Design review of a minibinder against a GCN5-related N-acetyltransferase

A tyrosine on one of the target's helices sat at the heart of this site, surrounded by side chains from the first and third helices of a 64-residue minibinder. The target was a GCN5-related N-acetyltransferase from Lachnoclostridium phytofermentans. All structures and outcomes described here were predicted by computation, and none was measured.

Target sequence: MSLRGITESNYDAVISLKVKEDQRRFLVSNHYSLEQAKIHEDYMPMTIYEEEELVGFLMYCLHPDEYHYLIIRFMIDEKHQSKGLGAEAMKQLLQYMKEEKSQKMVYISFEPDNEQARRLYKRLGFQPVHSEWVEEEVLYRIRF

Starting binder: MRKYSSREFYVVDRLVKRLFGAGFTTEEVKKILEILEERFKDNESFVEAIKKFIKILDELKKYE

Predicted starting complex, target first:
């Protein structure tokens, strides 16, 4: 498994990735996220590959504290779900954040009723934190 | 140098996410943001963030 960039050759494939129907209300489209990244240079989209197959998408940005990263998009294509790839991809992202980006901690946000996401992130070591500016999403953090 | 509106950008991003999750179309979300832009016209940071999101929505409409 590897994390890669967005390229002309994978752009349309990233836009075509889809989550399961019961997950759609928790996410914006990947197309929206890629347009967002064109306008904000501190938004970092990445692709998730299992060998040479595109299996997912993620994006991170600078947390409002201006020192640490916040993961704001994370999805695995529906054809590849329920195979542990979400956990594996997140572990690789966290290692990248720790080693290549020198982060001491990383934030993630998600919808409060997204129990699948909550269980995954808690299992990976994320813990809830208070956020005064966000009442309708939860904020979690992992410390290295 | 501090970047303007990282907090405000984050707030608007979450609003847009919720509106799409509730089933609003791109055009409906844009109209909501235009109303908010006028209502908060004296808050330069929110207006700047809203304008950036309207631009994003306009780009998405080209593919609809």
């Amino acid at each position: 498994m590897s994390l890669r960039g967005i390229t002309e050759s994978n752009y349309d494939a990233v836009i075509s990735l889809k989550v399961k129907e019961d997950q759609r209300r928790f996410l914006v489209s990947n197309h929206y996220s890629l347009e967002q990244a064109k306008i904000h240079e501190d938004y970092m989209p990445m692709t998730i590959y299992e060998e040479e197959e595109l299996v997912g998408f993620l994006m991170y940005c600078l947390h409002p504290d201006e020192y640490h990263y916040l993961i704001i998009r994370f999805m695995i294509d529906e054809k590849h779900q329920s195979k542990g790839l979400g956990a594996e991809a997140m572990k690789q992202l966290l290692q990248y954040m720790k080693e290549e980006k020198s982060q001491k901690m990383v934030y993630i946000s998600f919808e409060p009723d997204n129990e699948q996401a909550r269980r995954l992130y808690k299992r990976l070591g994320f813990q809830p934190v208070h956020s005064e500016w966000v009442e309708e999403e939860v904020l979690y953090r992992i410390r290295f | 140098m501090r970047k303007y509106s990282s907090r405000e950008f984050y707030v608007v991003d979450r609003l847009v996410k919720r509106l799409f999750g509730a089933g609003f179309t791109t055009e409906e979300v844009k109209k909501i943001l235009e109303i908010l832009e006028e209502r908060f016209k004296d808050n330069e940071s929110f207006v700047e963030a809203i304008k950036k999101f309207i631009k994003i929505l306009d780009e998405l409409k080209k593919y609809e």

That residue, Tyr32, shared a helical face of the target with His31, Glu35, Gln36 and Ile39. Each trial mutated the parent sequence, meaning the best binder up to that point.

The first trial made R14K in helix 1, where the arginine formed a salt bridge with target Glu137. The mutation left the binder neither more nor less potent in the prediction. Lysine kept the bridge, suggesting that either positive side chain would serve, and Arg14 stayed.

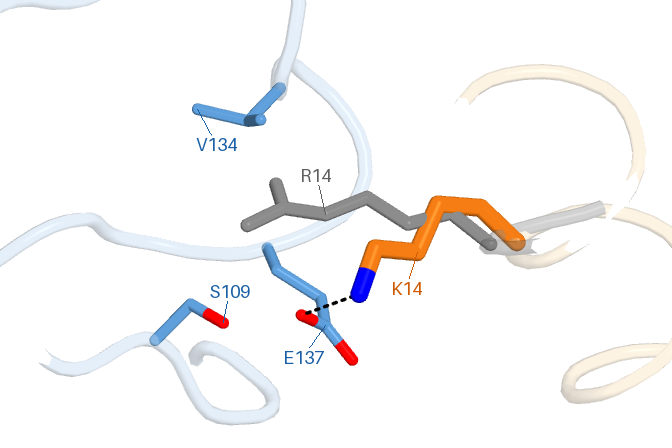
R14K, with the old side chain in gray, the new one in orange, and target Ser109, Val134 and Glu137 in blue. Dashes in these pictures mark polar contacts in a single prediction; the discussion ignores those that don't recur across predictions.

D13L replaced a helix 1 aspartate that hydrogen-bonded to target Tyr32 and Gln36 and paired with Arg73. Predicted binding was far lower, and Asp13 was kept. The binder could not be placed reliably, so its new contacts were unknown, but leucine could have supplied neither the hydrogen bonds nor the charge.

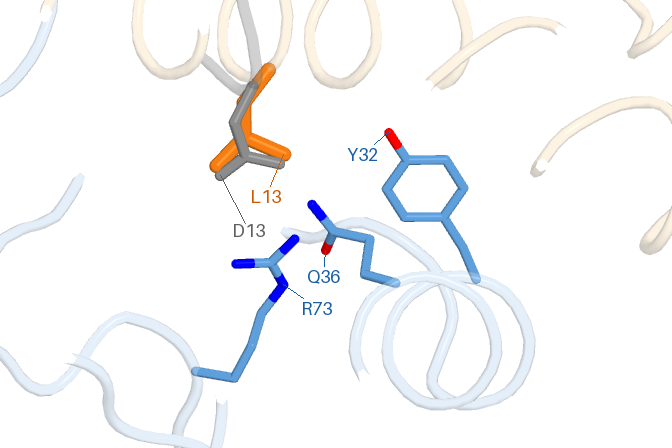
D13L with target Tyr32, Gln36 and Arg73.

F53Y added a hydroxyl to a helix 3 ring that rested on target Tyr32. It yielded a binder predicted to be tighter, which became the parent sequence. Tyr53 still met Tyr32, and it also packed against target Gln36 and hydrogen-bonded to Gln36 and His40. The gain probably came from reaching polar partners without giving up aromatic packing.

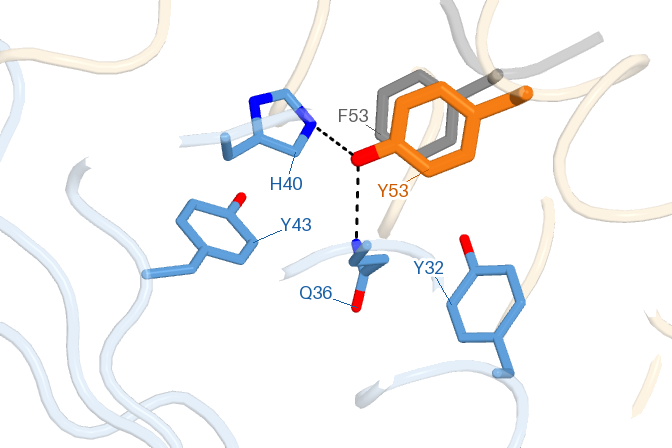
F53Y with target Tyr32, Gln36, His40 and Tyr43.

E59V removed a helix 3 carboxylate lying close to the like charge of target Glu35. It made no appreciable difference to modelled complex formation and was set aside. Valine still touched Glu35, so the apparent repulsion may have cost little.

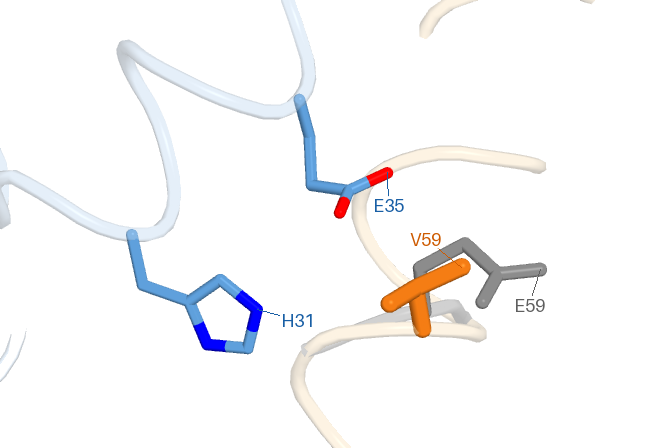
E59V beside target His31 and Glu35.

F9Y changed a helix 1 ring that lay against target His40. Versus the parent sequence, this variant was predicted to be the stronger binder, and it was carried forward. Tyr9 reached target Ile39 as well as His40, while binder Tyr53 and Tyr63 picked up target Ile39 and Ile15, respectively. This broader packing may explain the gain.

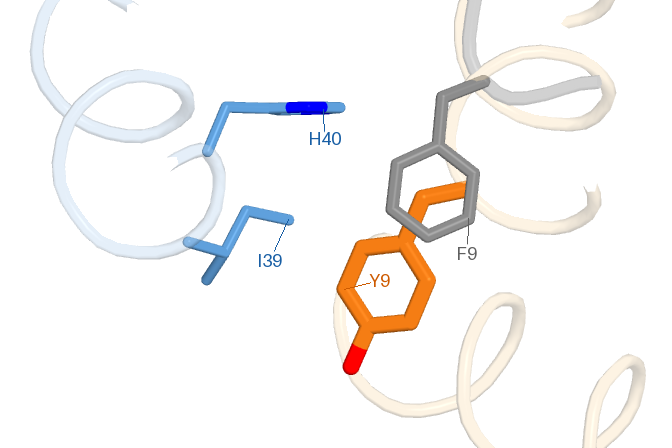
F9Y beside target Ile39 and His40.

D13T put threonine in place of the aspartate hydrogen-bonded to target Tyr32 and Gln36. It rendered the binder less potent in the model and was dropped. Thr13 only grazed target Gln36 and His40, and binder Phe20 lost contact with Tyr32. Together with the leucine result, this suggested a need for the carboxylate itself, which a small neutral polar group could not meet.

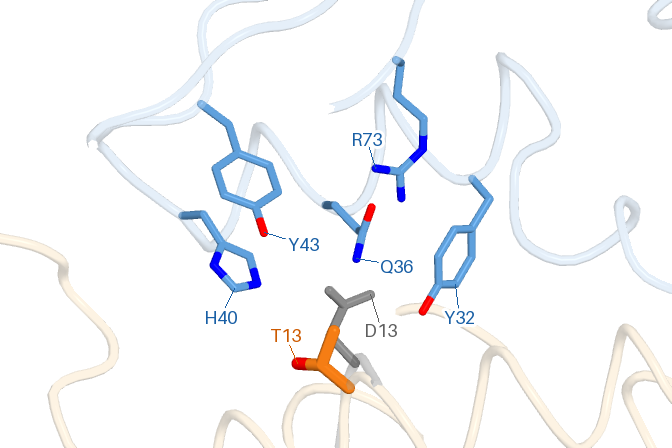
D13T among target Tyr32, Gln36, His40 and Arg73.

Y4Q altered the binder's N-terminal loop, where the tyrosine lay on target His63, Pro64 and Glu66. Computed binding held steady, and Tyr4 remained. Glutamine touched target Leu62, Pro64 and Tyr67 and hydrogen-bonded to the backbone of His63 and Pro64, apparently an even trade.

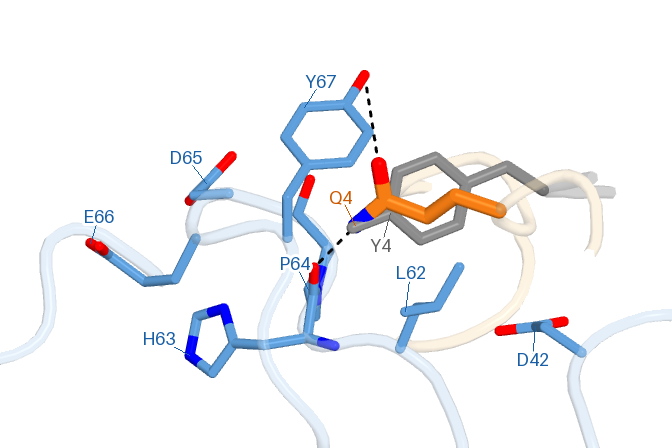
Y4Q with the target stretch from Leu62 to Tyr67.

R2L, in the same loop, replaced an arginine that touched target Asp42 and hydrogen-bonded to the backbone of Glu41. It yielded a binder predicted to be about equivalent to the parent sequence, which was retained. Leucine settled against target Leu62 instead, suggesting that this loop had more than one acceptable resting place.

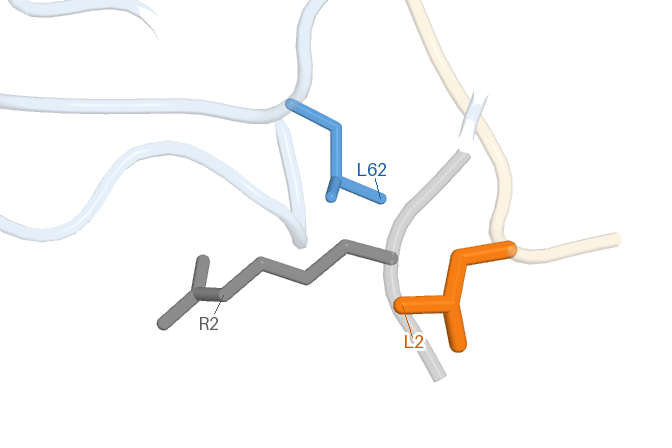
R2L near target Leu62, with the old binder laid onto the new pose.

S5Q/Y10M changed both a loop serine hydrogen-bonded to target His40 and a helix 1 tyrosine packed against target Tyr43 and Trp133. The pair had little consequence for predicted complex formation and was not kept. Gln5 found no lasting partner, while Met10 held on to Trp133. Both mutations seemed tolerable, although opposing effects could have cancelled.

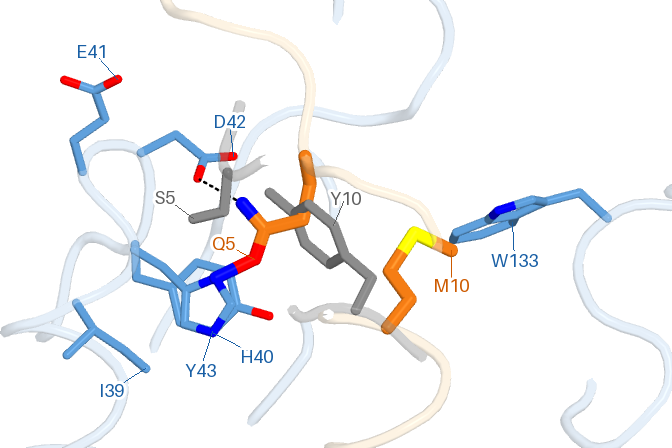
S5Q/Y10M with target His40, Tyr43 and Trp133.

Y9M exchanged the ring lying on target Ile39 and His40 for a flexible chain. The variant was modelled as an about equally good binder, so the parent sequence stood. Met9 kept only His40 and the pose shifted. Binder Tyr53 lost its contacts with Ile39 and His40, perhaps offset by binder Arg7 pairing with target Asp65 and binder Tyr10 reaching target Pro64 and Leu70.

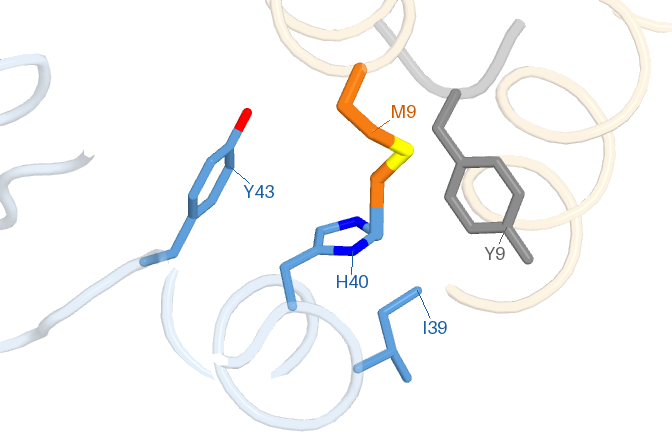
Y9M with target Ile39, His40 and Tyr43.

Y63E replaced a tyrosine at the end of helix 3 that touched target Ile15 and His31. It lowered the binder's predicted potency and was discarded. Glutamate retained His31 but lost Ile15, plausibly because a smaller, charged side chain covered that nonpolar surface poorly.

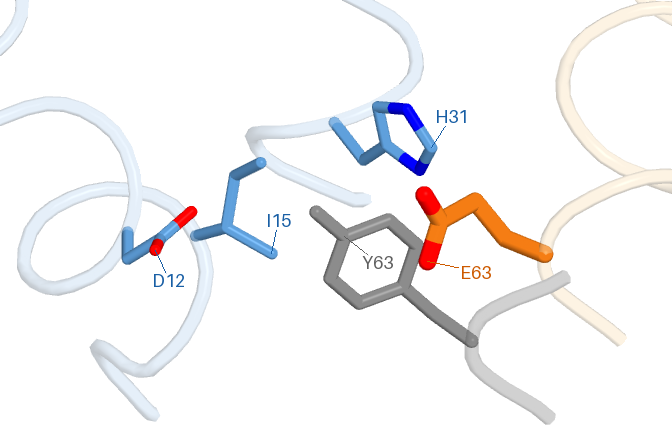
Y63E near target Asp12, Ile15 and His31.

Y9F/K52A removed the hydroxyl from the ring on target Ile39 and His40, and shortened a helix 3 lysine that also leaned on Ile39. The predicted consequence for complex formation was a large gain, and this became the parent sequence. Phe9 kept His40, Ala52 scarcely reached Ile39, and the binder shifted, bringing its Arg7 to target Asp65 and its Tyr10 to target Pro64. Because Y9F was a reversion, only K52A separated this design from the earlier, already surpassed F53Y design, which pointed to the alanine as the cause. Trimming the lysine may have let the helices seat better, but Y9M had made similar new contacts without benefit, so the contacts did not fully explain the gain.

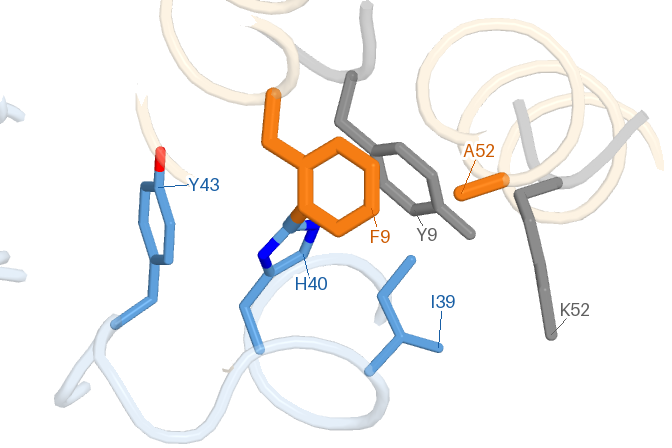
Y9F/K52A with target Ile39, His40 and Tyr43.

Y53F took the hydroxyl from the ring that packed against target Tyr32 and Gln36 and hydrogen-bonded to the latter. Binding was computed to be lower, and Tyr53 stayed. Phenylalanine touched only Tyr32, supporting the idea that engaging Gln36 mattered.

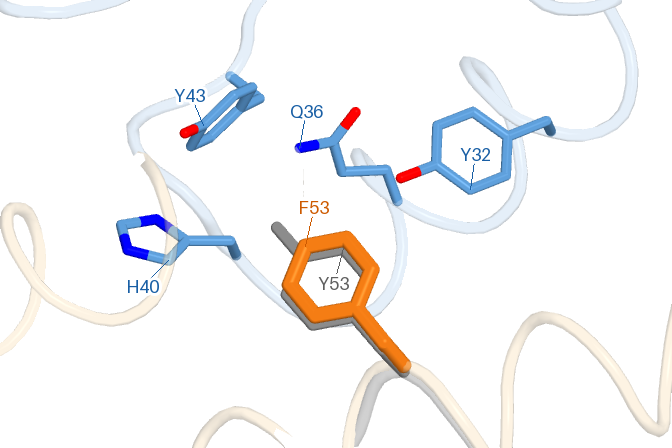
Y53F with target Tyr32, Gln36, His40 and Tyr43.

Y10E placed a charge where the binder's tyrosine lay on target Pro64 and Leu70. It yielded a far looser binder in the prediction and was rejected. Glu10 made no stable contact, the pose moved, and the salt bridges from binder Arg7 and Asp13 to target Asp65 and Arg73 were lost. A carboxylate probably suited this nonpolar patch poorly, especially in so acidic a site.

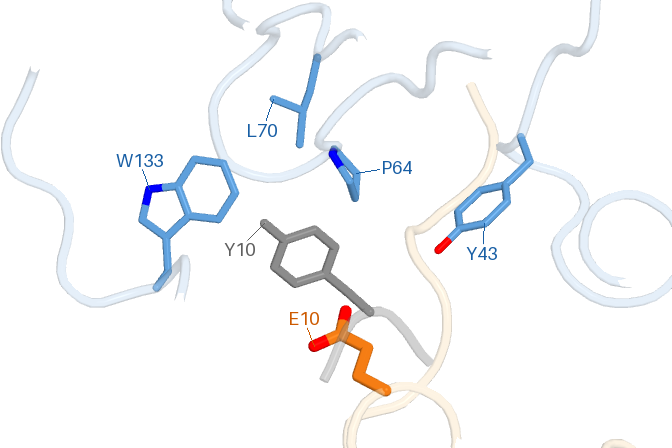
Y10E among target Tyr43, Pro64, Leu70 and Trp133.

Y10L swapped the same ring on target Pro64 and Leu70 for an aliphatic side chain. The variant was expected to bind about as well as the parent sequence, which kept Tyr10. Leucine held only Pro64. Alongside the methionine and glutamate variants, this implied that nonpolar bulk mattered more here than the ring or its hydroxyl.

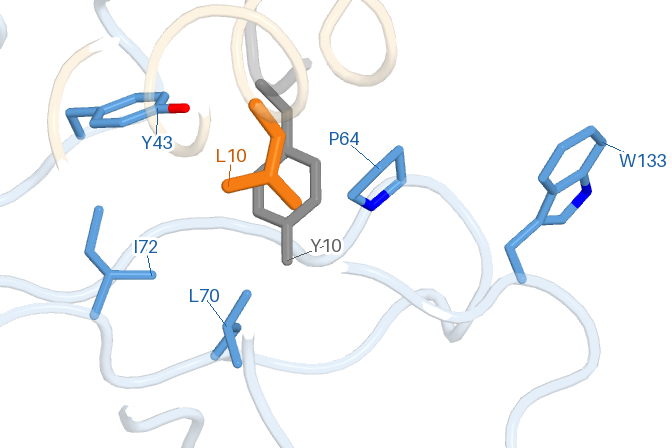
Y10L among target Pro64, Leu70, Ile72 and Trp133.

Y53H put a smaller polar ring where tyrosine met target Tyr32 and Gln36. It left the binder less potent in the model and was not adopted. Histidine kept the Tyr32 contact and the hydrogen bond to Gln36 but no longer packed against Gln36. The bond alone therefore seemed insufficient, and of the three rings tried only tyrosine did both.

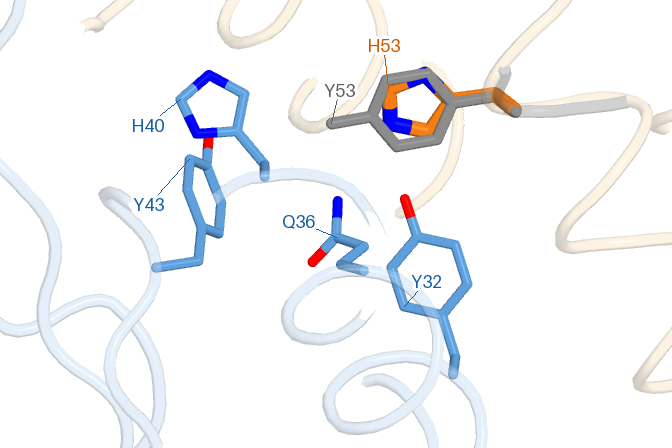
Y53H with target Tyr32, Gln36, His40 and Tyr43.

S6D changed a serine early in helix 1 that only brushed target Asp42 and Pro64. Predicted binding was higher, and the mutation was kept. Asp6 hydrogen-bonded to target His40, which binder Arg2 now touched as well. These contacts apparently outweighed the nearby like charge of Asp42.

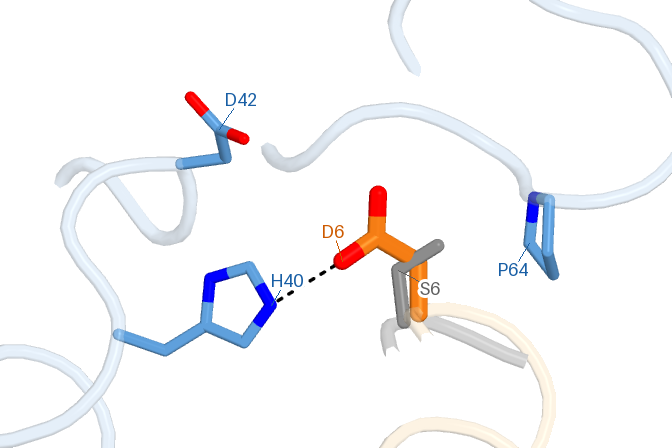
S6D near target His40, Asp42 and Pro64.

The best design overall was S6D/K52A/F53Y, which had a confidently modelled interface and was predicted to bind far better than the starting binder.

Final binder: MRKYSDREFYVVDRLVKRLFGAGFTTEEVKKILEILEERFKDNESFVEAIKAYIKILDELKKYE

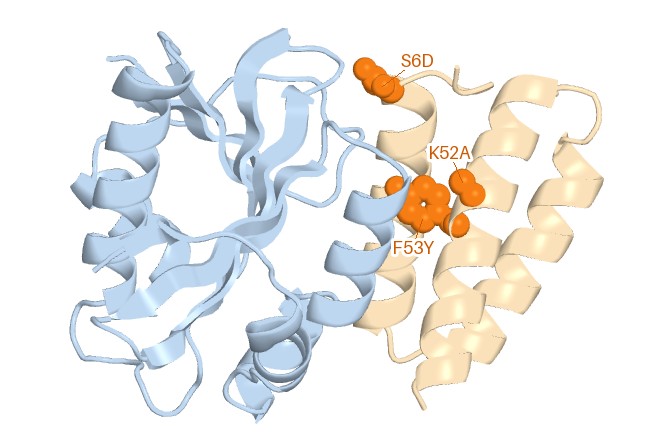
The whole final complex, with the target in pale blue, the binder in pale orange and the side chains of S6D/K52A/F53Y as orange spheres.

The predictions favored a binder that surrounded target Tyr32 with nonpolar side chains while satisfying the polar groups beside it. That meant an aspartate at binder position 13 for target Tyr32, Gln36 and Arg73, and a tyrosine at 53 to pack against and hydrogen-bond to Gln36. They also favored nonpolar bulk at 10, an aspartate at 6 for target His40, and an alanine at 52, with phenylalanine serving at 9. Tyrosine at 9 helped while Lys52 was present but was never tried with Ala52. Binder Val16, Phe20, Ile56 and Leu60 completed the packing around Tyr32, and binder Arg7, Arg14, Lys17 and Arg18 paired with the target's acidic loops, although of these only Arg14 was mutated. Binder positions 2, 4 and 59 tolerated the mutations tried. The changes to avoid, by these predictions, were losing the carboxylate at 13, putting glutamate at 10 or 63, and settling for phenylalanine or histidine at 53.